An antibody Fv against an archaeal ArsR family regulator

A protein surface that mixes oily and charged side chains poses a double problem: a binder must cover the nonpolar groups while giving any buried polar group a substitute for the water it loses. The target here, an ArsR family transcriptional regulator from Archaea, presents such a surface, largely helical, with aromatic and aliphatic residues among glutamates and lysines.

Target sequence: MPDEFDFKNYKSLEEFSESLEGSKYFHGLYLRAVNHPIRREILHIVNEREKILKDEIYQVLNDKNVVSDLSVLDYNLDFLEKSLCIEKIDNTSKIYYKITQLGKVVEYLK

Starting antibody Fv: VH: QVQLVQSGAEVKKPGSSVKVSCKASGGFGFLDAISWVRQAPGQGLEWMGRIIPQIDFTNYAQKFQGRVTITADKSTSTAYMELSSLRSEDTAVYYCARSNLGKKASSTGFDYWGQGTLVTVSS VL: DIQMTQSPSSVSASVGDRVTITCRASQGDSDSLAWYQQTPGKAPKLLIYAVSTLQSGVPSRFSGSGSGTDFTLTISSLQPEDFATYYCQQTYSLLLTFGPGTKVDIK

The predicted pose of the binder on its target:
Amino acid sequence: MPDEFDFKNYKSLEEFSESLEGSKYFHGLYLRAVNHPIRREILHIVNEREKILKDEIYQVLNDKNVVSDLSVLDYNLDFLEKSLCIEKIDNTSKIYYKITQLGKVVEYLK
Amino acid sequence: QVQLVQSGAEVKKPGSSVKVSCKASGGFGFLDAISWVRQAPGQGLEWMGRIIPQIDFTNYAQKFQGRVTITADKSTSTAYMELSSLRSEDTAVYYCARSNLGKKASSTGFDYWGQGTLVTVSS
Amino acid sequence: DIQMTQSPSSVSASVGDRVTITCRASQGDSDSLAWYQQTPGKAPKLLIYAVSTLQSGVPSRFSGSGSGTDFTLTISSLQPEDFATYYCQQTYSLLLTFGPGTKVDIK
């Protein structure tokens, strides 16, 4: 599980991300993100599309026997989002994901 | 506040190599990327490649693959671009530029630029 | 590689005019586009990123919009200092690409 960092002492996530403390925090998350085969497979699936439904991600992974439990998918999506590798788009009826530049870097390093 | 300071102009002969430096006065943040962009006289901007120093990641535009090498020295916060097998069409101003991949938005632009380094290739 | 086009290649306009520059990407995600201004002899300057987000210190007469793979930079009231070449840049791919540029001349 990615740890939530308490950054109440910062005005914004941007201020935190530019600080030494923020840099060390995101570096740790990045290292953990790149060391997991399920997360790399999720990144591959998301990278193939401009944006993709969460339900479609699940179906592709389940068809490949990579993930059988939705909670495993949820954990790994949350981790990728907190490590800045994907961005969640939560419309009122549907949840989508798209890959970030950092996510593309991780996918390239395969 | 980041400032990018590049090495001075160079005059080179065809077939040689050039190495341009770019010092980031504020240092390299975790997800800072240093890109190299060139501009031939009267022409547009041409992205050559980038490095993300903290994770030692590089990638290059296909046009320059095999001729360009981008490196960084984290201890001096300096990025380098080396272009080999120079030809007259490599005469250009070479810029370094920073982006940060850690911003919340899924895309970021080049918010800081070096002053440019003129490289002239002539016999 | 993602191909970028810009239109027009050049435009002449008077101070106070509304100027519109368009940019098209062969592929993208509707969010990953930046605009730059370059005056002769100087490095480019970031105006807009993420399609419509104005960079700090950029005058509010500049705005960006876009849908799909078509993007627009608008200068609502052209000023003498806006004489420059404007470039779009897609930031969707790991292989970043610039548009060919649009030169804005002030009459």

All structures and outcomes here are computed predictions, not measurements, and real binding may differ. Residues are numbered sequentially along each chain, not by an antibody scheme. Antibody residues are marked heavy or light, and all others belong to the target. Each mutant is made from, and compared with, the best design so far, called the parent sequence.

Mutant 1. Light G28A+Y92I+S93L alters CDR-L1 and CDR-L3. Light Gly28 grazes target Glu50, light Tyr92 and Ser93 hydrogen-bond through their backbones to target Gln101, and the tyrosine also rests against Lys104. The mutant is predicted to bind worse and is set aside. The model cannot place it with confidence, so its contacts are unknown and no single swap can be blamed.

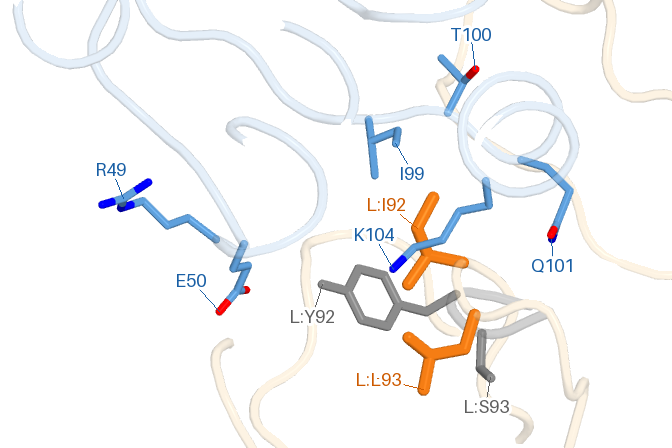
Light Y92I+S93L is shown near target Glu50, Gln101 and Lys104, with old side chains gray, new ones orange and target residues blue. In every panel, a dashed line is a polar contact in that particular model; the discussion ignores those that don't recur across predictions.

Mutant 2. Light L94K puts lysine in place of a CDR-L3 leucine that lies against target Lys104, Val105 and Tyr108. The result is a large predicted loss, with no reliable bound arrangement. This patch probably needs a nonpolar partner, since an amine would be costly to bury and would sit near the positive charge of Lys104.

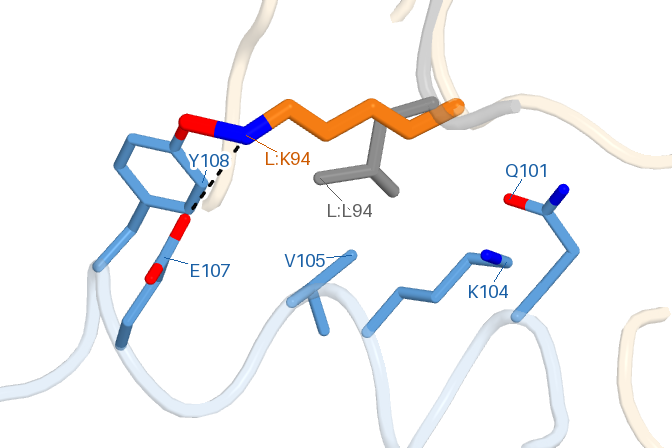
Light L94K is shown with target Lys104, Val105 and Tyr108.

Mutant 3. Heavy S106R replaces a CDR-H3 serine that hydrogen-bonds to target Lys98. Predicted affinity decreases. The arginine finds no lasting partner, and a new salt bridge between heavy Lys103 and target Glu18 does not compensate. A long cationic side chain is plausibly a poor substitute for a small hydroxyl next to a lysine.

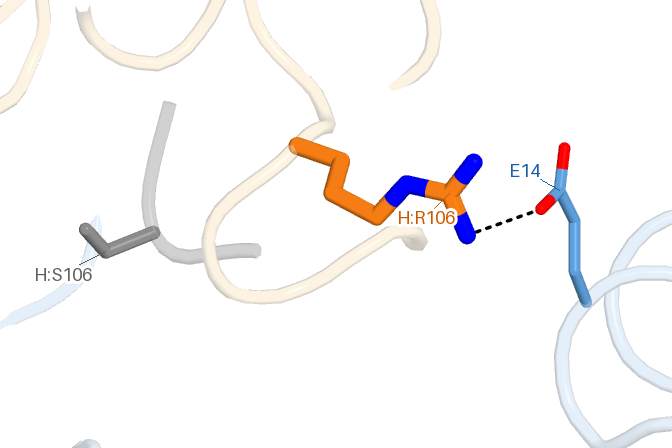
Heavy S106R is shown with target Glu14, the old binder overlaid on the new pose.

Mutant 4. Heavy T58R is combined with light G28L+S93N. Heavy Thr58 has no persistent target contact, light Gly28 grazes Glu50, and the backbone of light Ser93 bonds to Gln101. The set is predicted to be harmless but brings no gain, so it is not kept. The new arginine remains unengaged, the leucine grazes Glu50, and the asparagine only brushes Gln101 and Lys104. Heavy Arg50 also loses its bond to Gln101. Added heavy-chain packing on target Leu84, Lys98 and Leu102 may offset the lost hydrogen bonds.

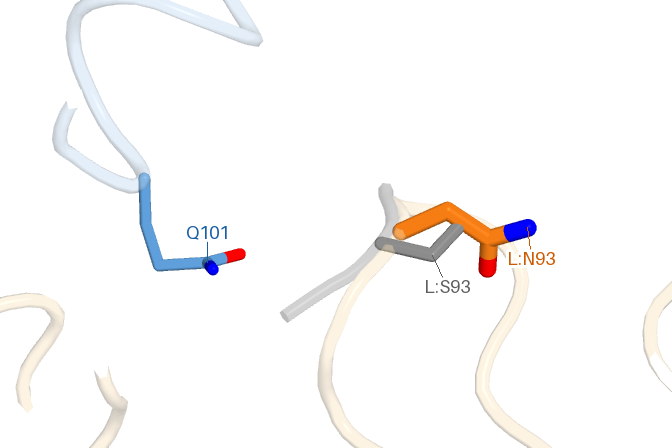
Light S93N is shown beside target Gln101.

Mutant 5. Heavy F30V+R50N+T58M spans CDR-H1 and CDR-H2. Heavy Phe30 nestles among target Ser23, Phe26, His27 and Tyr30, with a backbone hydrogen bond to Ser23. Heavy Arg50 bonds to Gln101, and heavy Thr58 is unengaged. The combination is predicted to be very harmful, and no trustworthy complex emerges. Shrinking the aromatic ring to valine is a likely cause, although the other swaps may contribute.

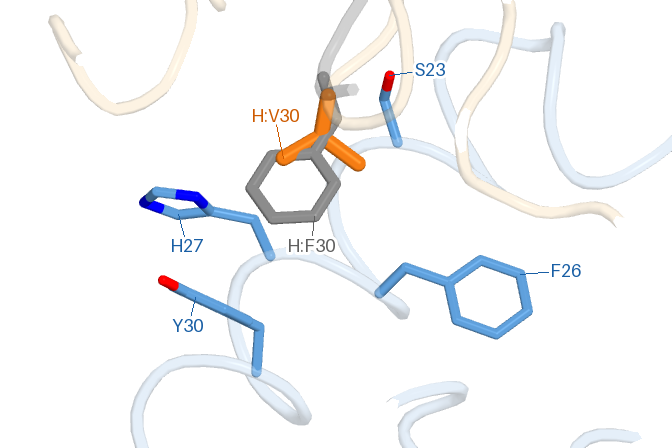
Heavy F30V is shown with target Ser23, Phe26, His27 and Tyr30.

Mutant 6. Heavy I55T changes a CDR-H2 isoleucine that leans on target Tyr30. This mutant is predicted to bind worse. Threonine loses the contact, probably because it is too short and polar to cover the ring. Elsewhere, heavy Ser106 gains a hydrogen bond to Glu87, while light Asp29 approaches the similarly charged Glu50.

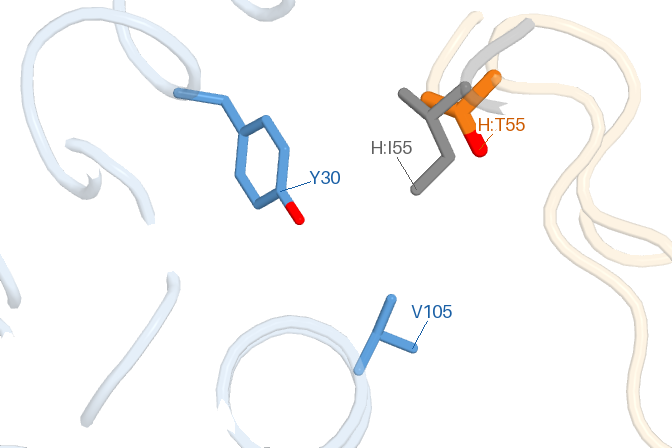
Heavy I55T is shown with target Tyr30 and Val105.

Mutant 7. Heavy D32N neutralizes a CDR-H1 aspartate that has no regular contact with the target. Predicted affinity increases, and the mutant becomes the parent sequence. The asparagine is equally unengaged, but heavy Asn100 gains a hydrogen bond to Glu18 and heavy Ser106 a backbone bond to Glu87, while heavy Phe57 leaves Leu109. The effect appears indirect: removing a negative charge may help CDR-H3 settle against these acidic residues.

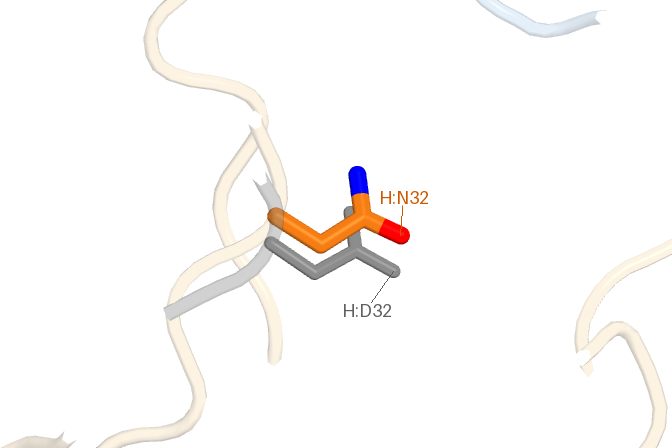
Heavy D32N is shown with no target residue near enough to draw.

Mutant 8. Heavy Q54I accompanies light Y49E. Heavy Gln54 in CDR-H2 skims target His27, and light Tyr49 in the framework has no stable target contact. The pair is predicted to be helpful, and both swaps are carried forward. Isoleucine now packs against His27, while the glutamate stays unengaged. CDR-H3 gains packing on Glu87, Lys98 and Gln101 but gives up a salt bridge to Glu14 and the backbone bond to Glu87, and heavy Asp111 no longer crowds the like charge of Glu18. Better cover of His27 is a plausible reason, though neither swap is tested alone.

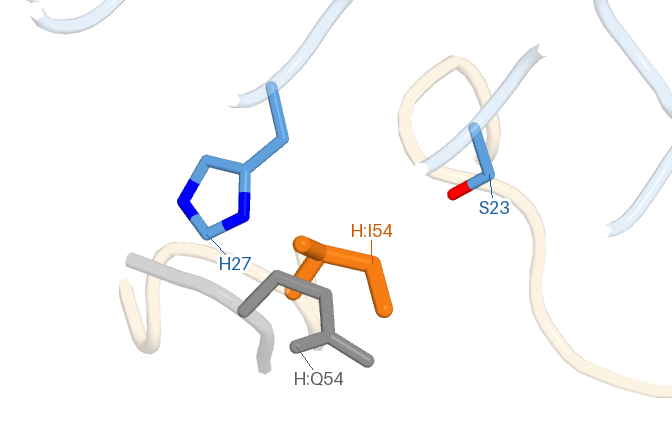
Heavy Q54I is shown with target Ser23 and His27.

Mutant 9. Heavy D111E lengthens a CDR-H3 acid that now makes no consistent target contact. Predicted affinity is about unchanged, and the parent sequence stands. The glutamate comes near target Glu14, but any repulsion seems to cost little.

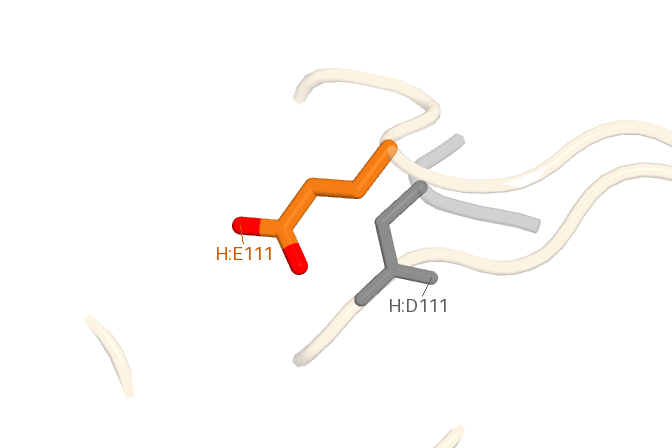
Heavy D111E is shown without target residues, none being close enough.

Mutant 10. Heavy I55L exchanges the isoleucine on target Tyr30 for its isomer. The swap is predicted to be harmless, though it is not adopted. Leucine keeps the contact that threonine loses, suggesting that nonpolar bulk matters more here than the pattern of branching.

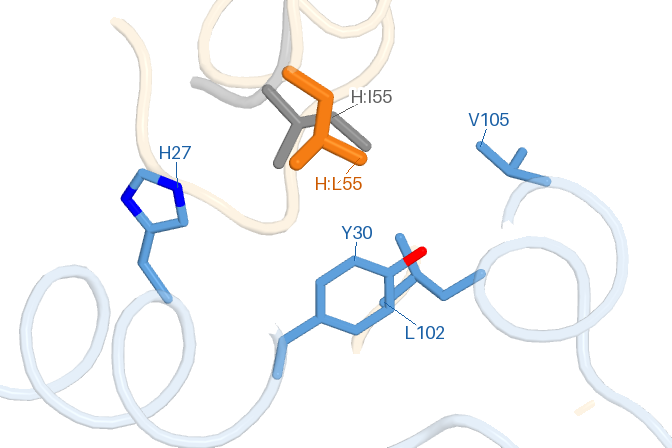
Heavy I55L is shown among target His27, Tyr30, Leu102 and Val105.

Mutant 11. Heavy F30Q+F57M replaces two aromatic rings. Heavy Phe30 touches target Ser23, Phe26, His27, Tyr30 and Leu102, while heavy Phe57 covers Val105 and Tyr108. Predicted affinity decreases sharply, and the model finds no convincing way to seat the antibody. Both mutants lacking heavy Phe30 fare badly, which points to that ring as an anchor, but neither isolates it.

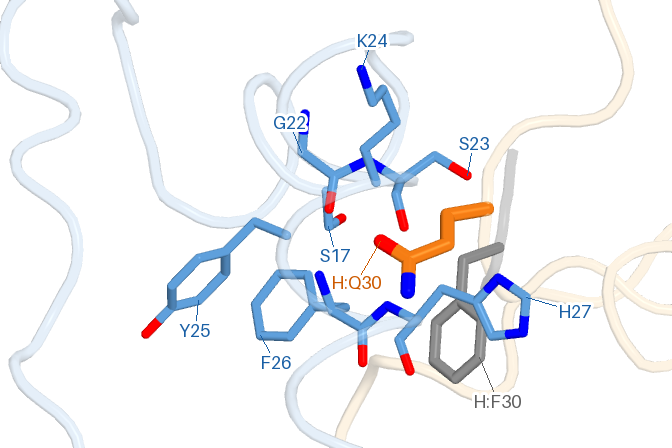
Heavy F30Q, overlaid on the earlier design's pose, is shown with target Ser23, Phe26 and His27.

Mutant 12. Heavy R50Y+S106N is joined by light L94W. Heavy Arg50 bonds to target Gln101, heavy Ser106 now just reaches Lys98, and light Leu94 lies on Lys104 and Tyr108. A large predicted loss follows. The tyrosine merely brushes Gln101 and Val105, as the asparagine does Glu87 and Lys98. Tryptophan does cover Lys104, Val105 and Tyr108, while light Tyr92 trades its packing on Lys104 for hydrogen bonds to that residue and Glu50. Losing the arginine's bond may matter, but mutant 4 loses it without a net penalty, so the contacts do not fully explain the result.

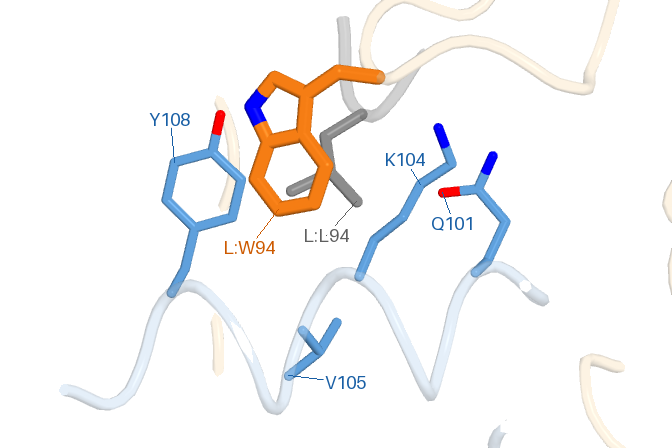
Light L94W is shown with target Gln101, Lys104, Val105 and Tyr108.

Mutant 13. Heavy I54M+A105P comes with light T53N. Heavy Ile54 rests on target His27, heavy Ala105 fits against Glu87, Lys98 and Thr100 with a backbone bond to Glu87, and light Thr53 is unengaged. Predicted binding stays about level, and the parent sequence is retained. Methionine only skims His27, the asparagine has no steady partner, and proline, which lacks a backbone NH, only grazes Glu87. Heavy Ser106 takes up a backbone bond to Glu87 and packing on Thr100, which may compensate.

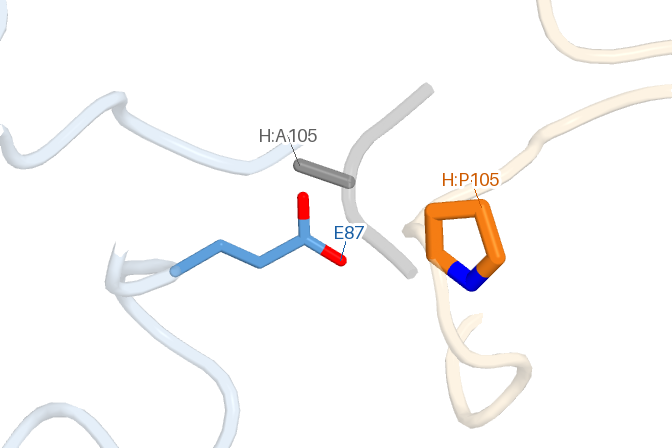
Heavy A105P is shown with target Glu87, the old binder overlaid on the new pose.

Mutant 14. Heavy L31A+I54F+K104L alters each heavy CDR. Heavy Leu31 contacts target Ser17 and Leu84, heavy Ile54 contacts His27, and heavy Lys104 lies against Glu87. The outcome is a predicted gain, and all three swaps enter the parent sequence. Phenylalanine spans Ser23 and His27, leucine keeps the Glu87 contact, and alanine lightly touches Leu84 and Leu102. Heavy Phe30 shifts from Leu102 to Leu84, heavy Ile52 picks up Leu102, and heavy Ser106 bonds to Lys98 again. A broader ring and a smaller CDR-H1 residue may together allow a closer fit, but their shares cannot be separated.

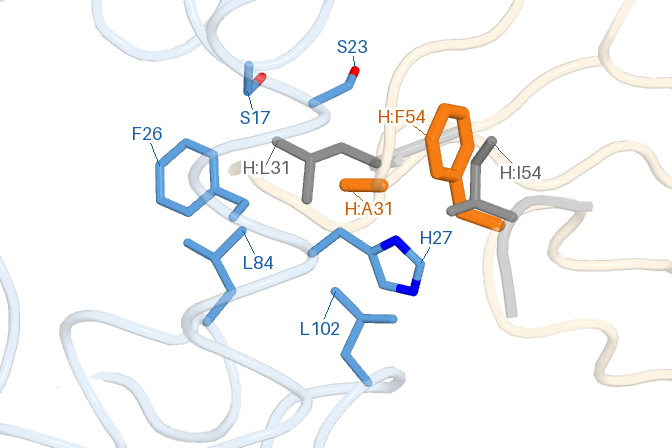
Heavy L31A+I54F is shown with target Ser17, Ser23, His27, Leu84 and Leu102.

Mutant 15. Light D29Y+Y92V moves a tyrosine from CDR-L3 to CDR-L1. Light Asp29 grazes target Glu50, while light Tyr92 lies on Glu50 and Lys104 and bonds through its backbone to Gln101. The change is predicted to be neutral and is not kept. Valine makes only glancing contact with Gln101 and Lys104, but the new tyrosine covers Glu50 and light Leu94 gains Val105. One ring seems to stand in partly for the other.

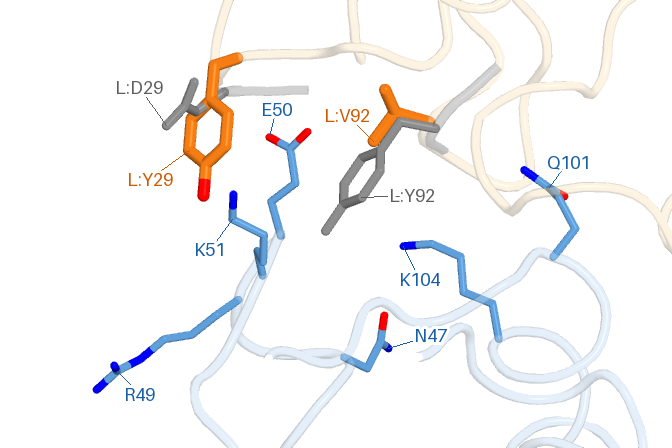
Light D29Y+Y92V is shown with target Glu50, Gln101 and Lys104.

The best design overall is mutant 14, which carries heavy L31A+D32N+Q54F+K104L and light Y49E. It is predicted to bind far better than the starting Fv, and its interface is modelled with confidence.

Final sequence: VH: QVQLVQSGAEVKKPGSSVKVSCKASGGFGFANAISWVRQAPGQGLEWMGRIIPFIDFTNYAQKFQGRVTITADKSTSTAYMELSSLRSEDTAVYYCARSNLGKLASSTGFDYWGQGTLVTVSS VL: DIQMTQSPSSVSASVGDRVTITCRASQGDSDSLAWYQQTPGKAPKLLIEAVSTLQSGVPSRFSGSGSGTDFTLTISSLQPEDFATYYCQQTYSLLLTFGPGTKVDIK

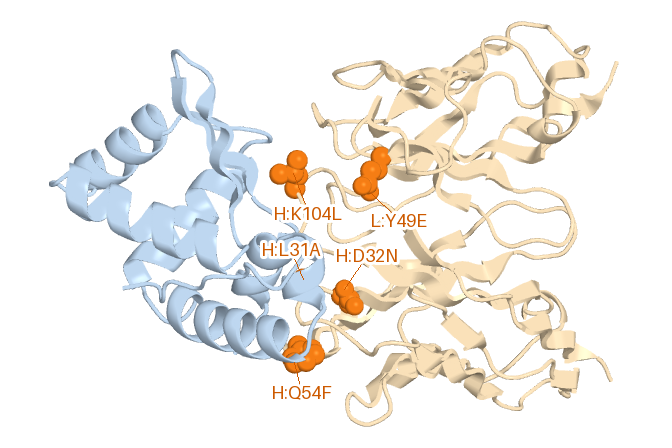
The whole final complex is shown with the target pale blue, the binder pale orange and side chains that differ from the start as orange spheres.

The predictions favor a binder that covers this target's helices with nonpolar side chains. That means phenylalanine at heavy 30 against Phe26, His27 and Tyr30, isoleucine or leucine at heavy 55 on Tyr30, and heavy Phe57 with light Leu94 over Lys104, Val105 and Tyr108. A hydrophobic residue at heavy 54, phenylalanine in the best design, extends the cover to Ser23 and His27. The evidence for heavy 30, 54 and 57 comes only from combined swaps.

Around this core, the favored design meets Gln101 with heavy Arg50 and the CDR-L3 backbone, and Lys98 with heavy Ser106 and light Asp31. Heavy Arg98 pairs with target Glu18, and heavy Asn100 bonds to Glu14 and Glu18. Neutral asparagine is preferred to aspartate at heavy 32, even without direct contact. The predictions argue against lysine at light 94, arginine at heavy 106, threonine at heavy 55, and combinations that give up heavy Phe30 or heavy Arg50.